The target, an acetolactate synthase 3 regulatory subunit domain protein from Maricaulaceae: MTDTIEIAFRPAEGSVLRLIGLVERRGFEVRGLDLPAMRPDADARLKLSVRSREPGRSLETLGAQIARTHGVIGVQTRPAQAIAEGAS

The starting design, a 67-residue minibinder: EATLRFDFDEADEKGDKRKVLKAFEKQVEEAIKKNRDGFMSPSEIKSLIEFLKFIIKKIEKEEKEQD

Computed backbone of the complex, before any changes:
């Protein structure tokens, strides 16, 4: 299983590509994508399956960085070896 | 109801990533033809196609280096 990031954001032109580029630039490989249909007046969701290219990269740190991006409303990270987590 | 999606981990791990990406590209092409009910703008869809091409090229480069 890969790590998963769910991103809630306001839809804008280029937002999806920009988010994917940030993930790749931070050293994570995008291995999967799930993008439900977007509507003009609703928040959008993007789900990414990612894998770190190097050991020691923090999924949590990546998530925090995405959360600071303009237009992003929320980020939920799920590690591949999810213990009953920390997520809720 | 229409969702654009791909997942390398659902594919056979024997390097079928190109097949998965080509299927996703076909989904994107269909979405472009039917872009009428609040799917992404045509410009954003075009950008995703360019990203797909970039990913395919990266996978092909990695396979070459393995040989």
């Amino acid at each position: 299983m890969t790590d998963t990031i769910e991103i809630a954001f306001r839809p804008a032109e280029g937002s999806v590509l920009r988010l994917i580029g940030l993930v790749e630039r931070r050293g994570f490989e995008v291995r999967g994508l799930d993008l439900p249909a977007m509507r003009p007046d609703a928040d959008a969701r993007l789900k990414l399956s990612v894998r770190s290219r190097e050991p020691g990269r923090s999924l949590e740190t990546l998530g925090a960085q995405i959360a600071r991006t303009h237009g992003v409303i929320g980020v939920q990270t799920r590690p591949a070896q999810a213990i009953a987590e920390g997520a809720s | 109801e229409a969702t654009l999606r791909f997942d390398f981990d659902e594919a056979d791990e024997k390097g079928d990533k190109r097949k998965v990406l080509k299927a996703f590209e076909k989904q994107v092409e269909e979405a472009i033809k039917k872009n009428r009910d609040g799917f992404m703008s045509p410009s954003e869809i075009k950008s995703l196609i360019e990203f797909l091409k970039f990913i395919i090229k990266k996978i092909e480069k990695e396979e070459k280096e393995q040989d």

The site centres on a target strand, Glu29 to Leu35, which pairs with the binder's strand through backbone hydrogen bonds. Alongside, the binder's second helix meets a greasy patch (target Val16, Leu17 and Ile20) and the loops carrying target Glu13 and Met38. All structures and outcomes here are a model's predictions, plausible but untested by experiment.

Each round makes replacements in the parent, the best binder so far.

What does Phe8→Leu/Ser41→Val/Glu44→Asn/Phe51→Val do to the starting design?

Result: Predicted binding is improved, and this becomes the parent. Binder Leu8 keeps the backbone hydrogen bond to target Arg31, and Val51 still reaches target Ile20, though not Leu17. Binder Asn44 trades a hydrogen bond to the target's Val16 backbone for light contact around Ala12 to Leu17, while binder Val41 has no lasting partner. The contacts do not explain the gain.

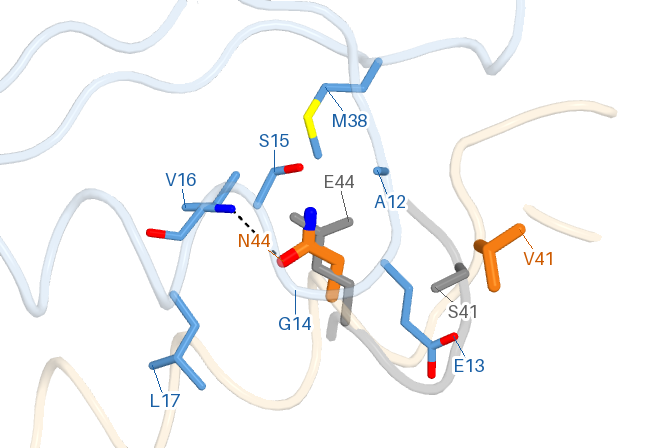
Glu44→Asn and Ser41→Val near target Ala12 to Leu17 and Met38, with old side chains gray, new ones orange and target residues blue. Dashes in these pictures mark polar contacts in a single prediction; the text goes by what most predictions agree on, which may be fewer bonds.

How does Met40→Arg/Leu48→Arg/Phe54→His fare?

Result: The modelled interface deteriorates, so the parent stays. Binder Met40 and Leu48 rest against target Pro11 and Val16 respectively; the arginines lose those contacts and the binder shifts. Charge probably suits these nonpolar surfaces poorly, and a new hydrogen bond from binder His54 to target Glu24 does not compensate.

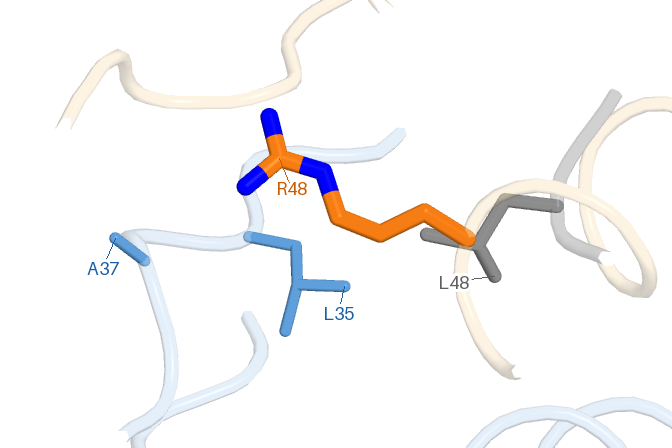
Leu48→Arg near target Leu35 and Ala37, with the old binder overlaid on the new pose.

What about Asp9→Leu alone?

Result: Predicted binding is reduced, and Asp9 is kept. Leucine lies against target Thr2 and Arg31 but cannot reproduce aspartate's salt bridge to Arg31, suggesting that negative charge matters here.

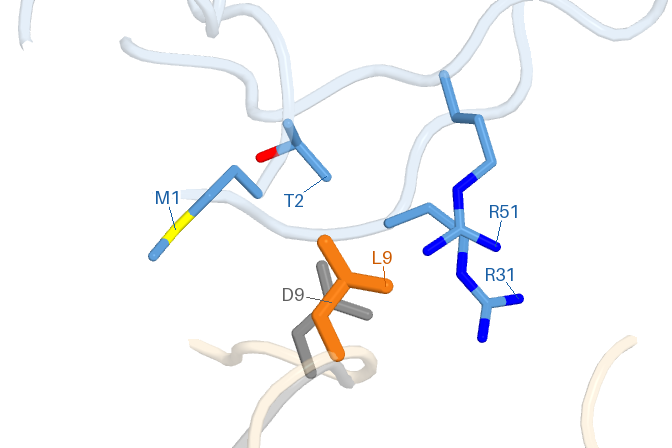
Asp9→Leu beside target Thr2, Arg31 and Arg51.

Does Ala2→Met/Ser47→Tyr/Lys58→Glu make a difference?

Result: The set is predicted to be neutral and is not adopted. Binder Met2 preserves the backbone bond to target Ala37, and Tyr47 the contact with target Leu17. Reversing the charge at position 58 removes both a salt bridge to target Glu24 and a repulsion from target Arg53, effects that may cancel.

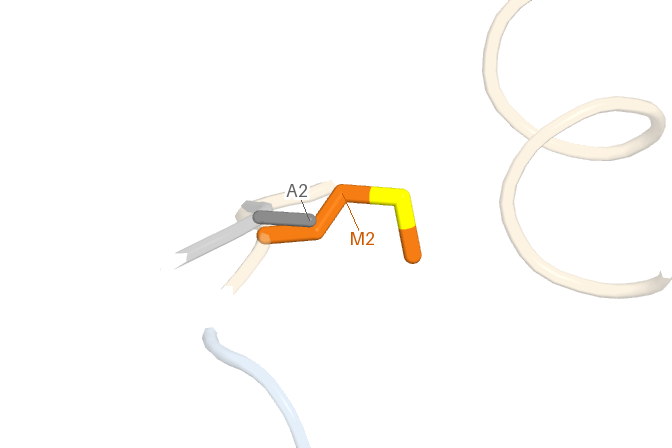
Ala2→Met, with no target residue near enough to draw.

What follows from Glu1→Ser/Leu4→Ile/Gly38→Ser?

Result: The modelled interface improves, giving a new parent. Binder Ile4 holds target Leu35 as leucine did, and the serines only graze the target. Elsewhere, contacts with target Ala37 and Leu17 fade, but binder Val41 meets target Met38, and binder Met40 and Asn44 engage target Ala12, the latter by hydrogen bonding to its backbone. This resettling of the helix may be the benefit, though no single replacement can be credited.

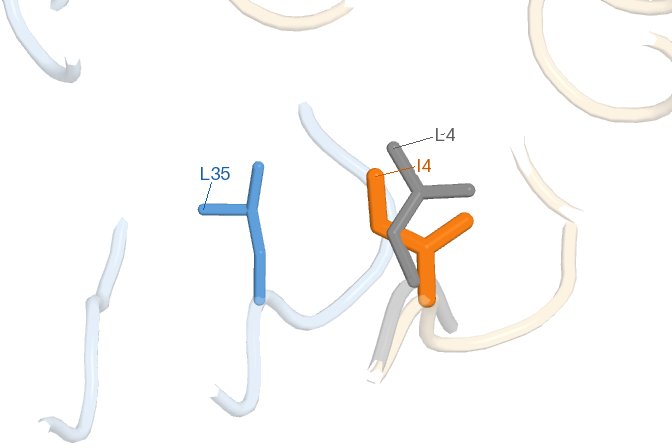
Leu4→Ile beside target Leu35.

What is the effect of Phe39→Arg?

Result: Predicted binding is unchanged, as is the parent. The phenylalanine leans on target Glu13. Arginine offers a complementary charge, yet here it only skims that residue without forming a salt bridge.

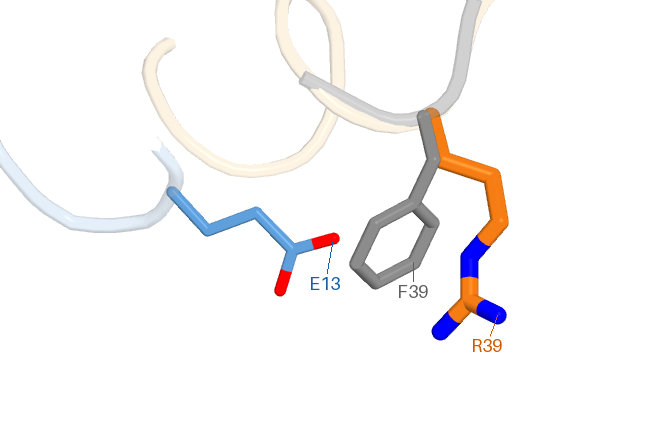
Phe39→Arg beside target Glu13.

And the same replacement within Ala2→Gln/Phe39→Arg/Pro42→Val?

Result: This combination is predicted to be beneficial and is carried forward. Binder Arg39 now forms a salt bridge with target Glu13, which binder Met40 also reaches. Binder Gln2 makes only glancing contact and Val42 none that persists. Removing a proline may let the helix place Arg39 better, but this round cannot separate that from the change at position 2.

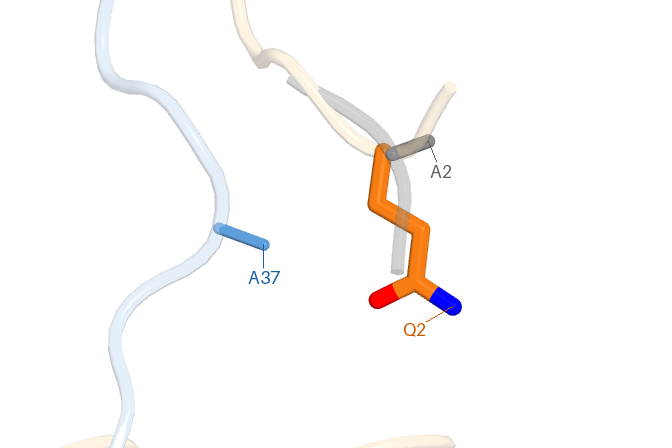
Ala2→Gln near target Ala37.

What happens with Glu10→Ala?

Result: Predicted binding is improved, and Ala10 joins the parent. Neither side chain has a stable target contact, so the effect is presumably indirect. Farther off, binder Ile55 gains contact with target Val30, and binder Lys58 moves its salt bridge from target Glu29 to Glu24.

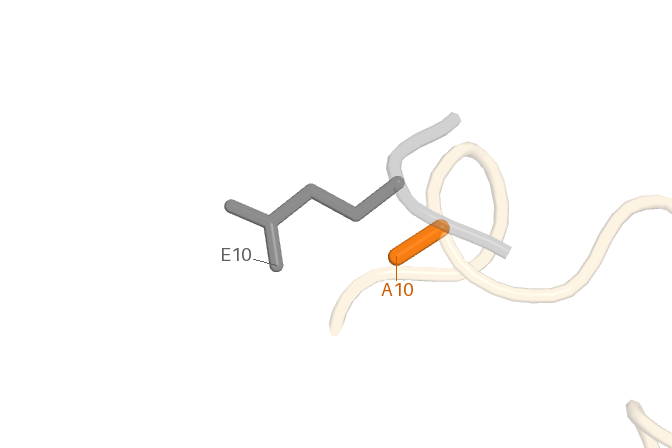
Glu10→Ala, with no target residue within drawing range.

How does the parent respond to Phe6→Ile/Asn44→Met/Ile59→Leu?

Result: The modelled interface deteriorates sharply, and the set is dropped. Binder Met44 finds nonpolar contacts with target Phe9 and Pro11 but cannot replace asparagine's hydrogen bonds to the backbone of target Ala12, Ser15 and Val16. Binder Ile6 also loses target Gly32, and Leu59 loses target Glu29. Any of these could contribute.

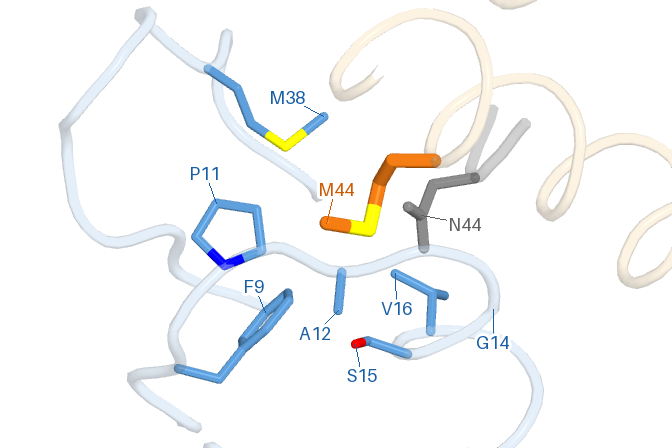
Asn44→Met among target Phe9, Pro11, Ala12, Ser15, Val16 and Met38.

Where does Ser1→Pro/Gln2→Leu/Ser38→Asn/Arg39→Leu lead?

Result: Predicted binding is reduced; the parent stands. Binder positions 1 and 2 remain peripheral, and Asn38 keeps serine's contact with target Pro40. The likeliest cost is the salt bridge to target Glu13, which an uncharged leucine at position 39 cannot make.

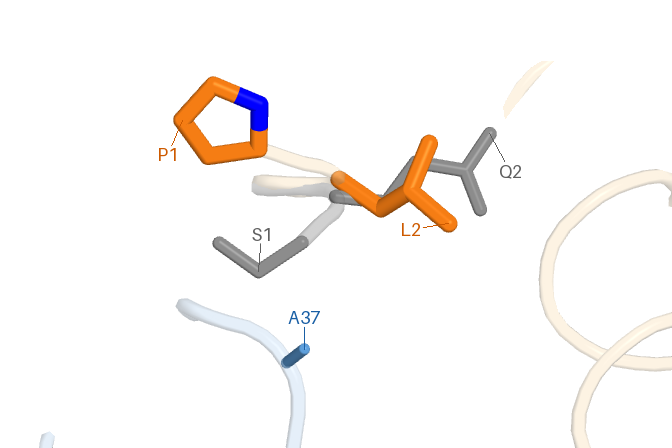
Gln2→Leu and Ser1→Pro near target Ala37.

What comes of Ile4→Met/Phe6→Asn/Arg39→Phe?

Result: The set is predicted to be strongly deleterious and is discarded. The backbone bonds to target Leu33 and Leu35 survive, but the small, polar Asn6 gives up the ring's fit against target Gly32 and Leu33. The salt bridge to target Glu13 goes too. Strand pairing apparently needs support from side chains.

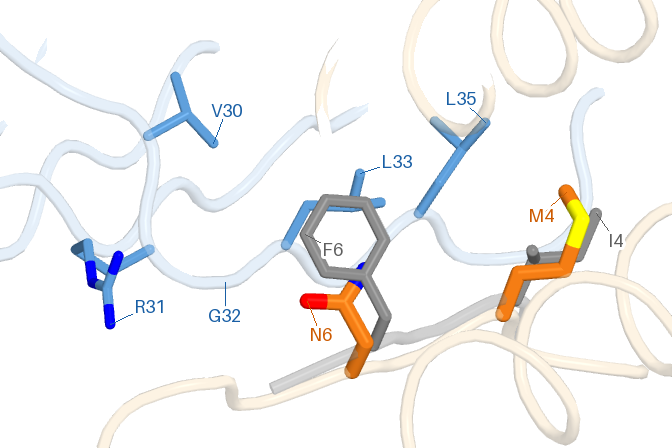
Phe6→Asn and Ile4→Met along target Val30 to Leu33 and Leu35.

How about Arg5→Ile/Leu8→Asn/Asp9→Phe?

Result: Predicted binding is greatly reduced, so none is kept. Binder positions 5 and 9 lose their salt bridges to target Asp34 and Arg31 respectively, and position 8 loses its backbone bond to that arginine. Together these interactions probably fasten the paired strands.

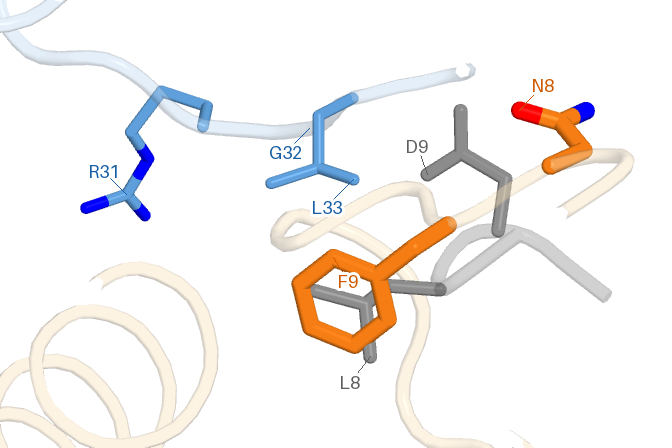
Asp9→Phe and Leu8→Asn near target Arg31, Gly32 and Leu33, with the old binder overlaid on the new pose.

What would you expect of Asp7→Tyr/Gln27→Lys/Ile49→Leu?

Result: The modelled interface deteriorates, leaving the parent in place. Binder Tyr7 settles against target Gly32 and Ser49, while binder positions 27 and 49 stay off the interface. However, binder Thr3, Ile55 and Lys58 lose their links to target Asp34, Val30 and Glu24 respectively, which may outweigh the local gain.

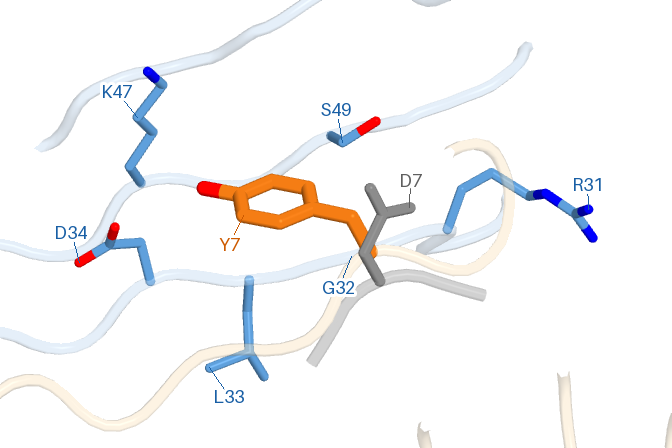
Asp7→Tyr near target Arg31 to Asp34, Lys47 and Ser49.

What does Gln27→Lys do by itself?

Result: It is predicted to be deleterious and is rejected. Neither residue, on the binder's first helix, makes sustained contact with the target, so the contacts offer no explanation. This replacement may also account for some of the previous round's loss.

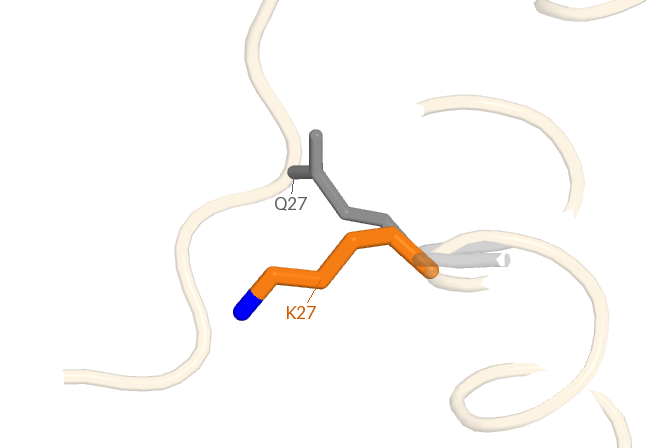
Gln27→Lys, with no target residue close enough to show.

How does Arg5→Asn/Asn35→Tyr/Leu48→Arg turn out?

Result: Predicted binding is severely reduced, and the parent is retained. The binder cannot be placed reliably, so its new contacts are unknown. In the parent, Arg5 pairs with target Asp34, Asn35 brushes target Met38, and Leu48 nestles against target Val16 and Leu33. Losing a salt bridge while pushing charge into a greasy patch is a plausible cause.

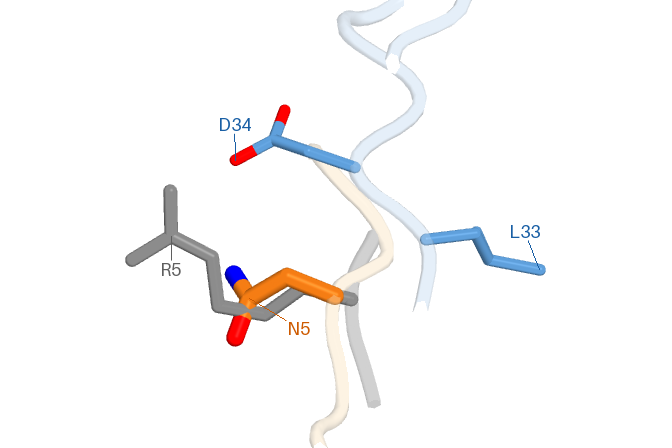
Arg5→Asn near target Leu33 and Asp34.

What changes with Phe6→Leu/Asp7→Ser/Leu48→Met/Lys58→Phe?

Result: The modelled interface deteriorates markedly, and the set is left behind. Binder Ser7 stays marginal and Met48 preserves the nonpolar contacts. Binder Leu6 keeps its backbone bond but no longer covers target Gly32 and Leu33, while Phe58 forfeits the salt bridge to target Glu24. Since an earlier round tolerates losing that bridge, suspicion falls mainly on position 6.

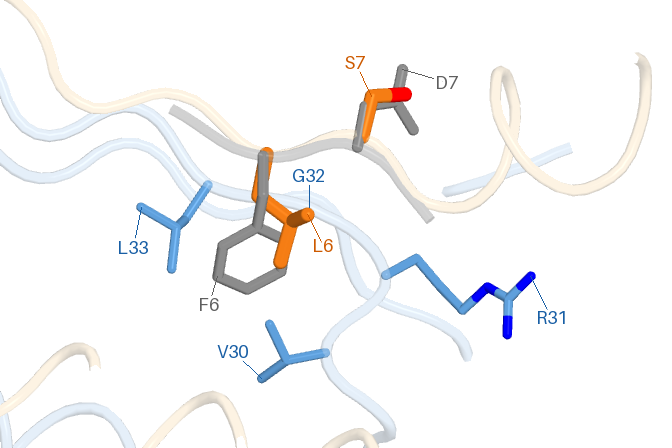
Phe6→Leu and Asp7→Ser along target Val30 to Leu33.

What does Asp9→Glu bring?

Result: Predicted binding is essentially unchanged, so Asp9 stays. The longer glutamate keeps the salt bridge to target Arg31 and also touches target Thr2. Set beside the leucine round, this suggests that charge matters more than length.

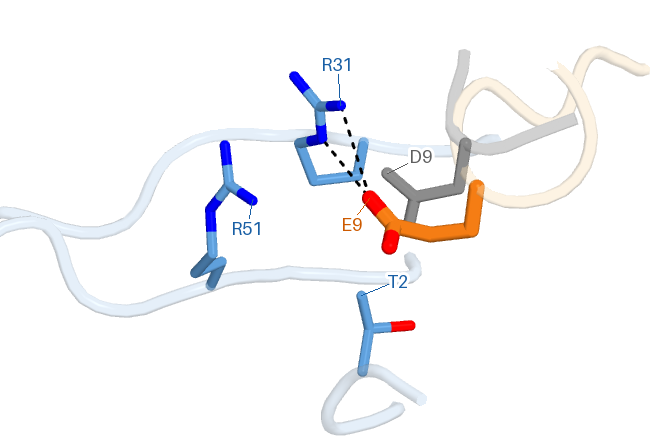
Asp9→Glu beside target Thr2, Arg31 and Arg51.

The best design overall is the parent that emerges from the Glu10→Ala round, with predicted binding greatly improved over the start and a confidently modelled interface. It carries Glu1→Ser/Ala2→Gln/Leu4→Ile/Phe8→Leu/Glu10→Ala/Gly38→Ser/Phe39→Arg/Ser41→Val/Pro42→Val/Glu44→Asn/Phe51→Val.

Its sequence: SQTIRFDLDAADEKGDKRKVLKAFEKQVEEAIKKNRDSRMVVSNIKSLIEVLKFIIKKIEKEEKEQD

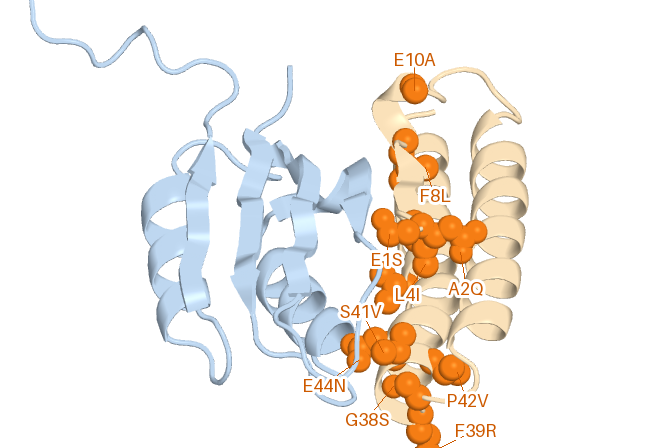
The whole final complex, target pale blue and binder pale orange, with side chains that differ from the start as orange spheres.

For this target, the predictions favor a binder whose positions 4, 6 and 8 pair through the backbone with target Leu35, Leu33 and Arg31. They favor phenylalanine at 6 over target Gly32 and Leu33, arginine at 5 facing target Asp34, and an acidic residue at 9 facing target Arg31. Of these preferences, only the last is isolated by single replacements.

Along the binder's second helix, they favor an Arg39 positioned to reach target Glu13, Asn44 to bond with the backbone of target Ala12, Ser15 and Val16, and nonpolar side chains at 40, 41, 48, 51, 55 and 59. Away from the interface, they prefer alanine to glutamate at 10 and glutamine to lysine at 27. Though largely on the evidence of combined replacements, they argue against putting arginine at 40 or 48, removing the ring at 6 or the amide at 44, and exchanging the charges at 5, 9 and 39 for greasy side chains.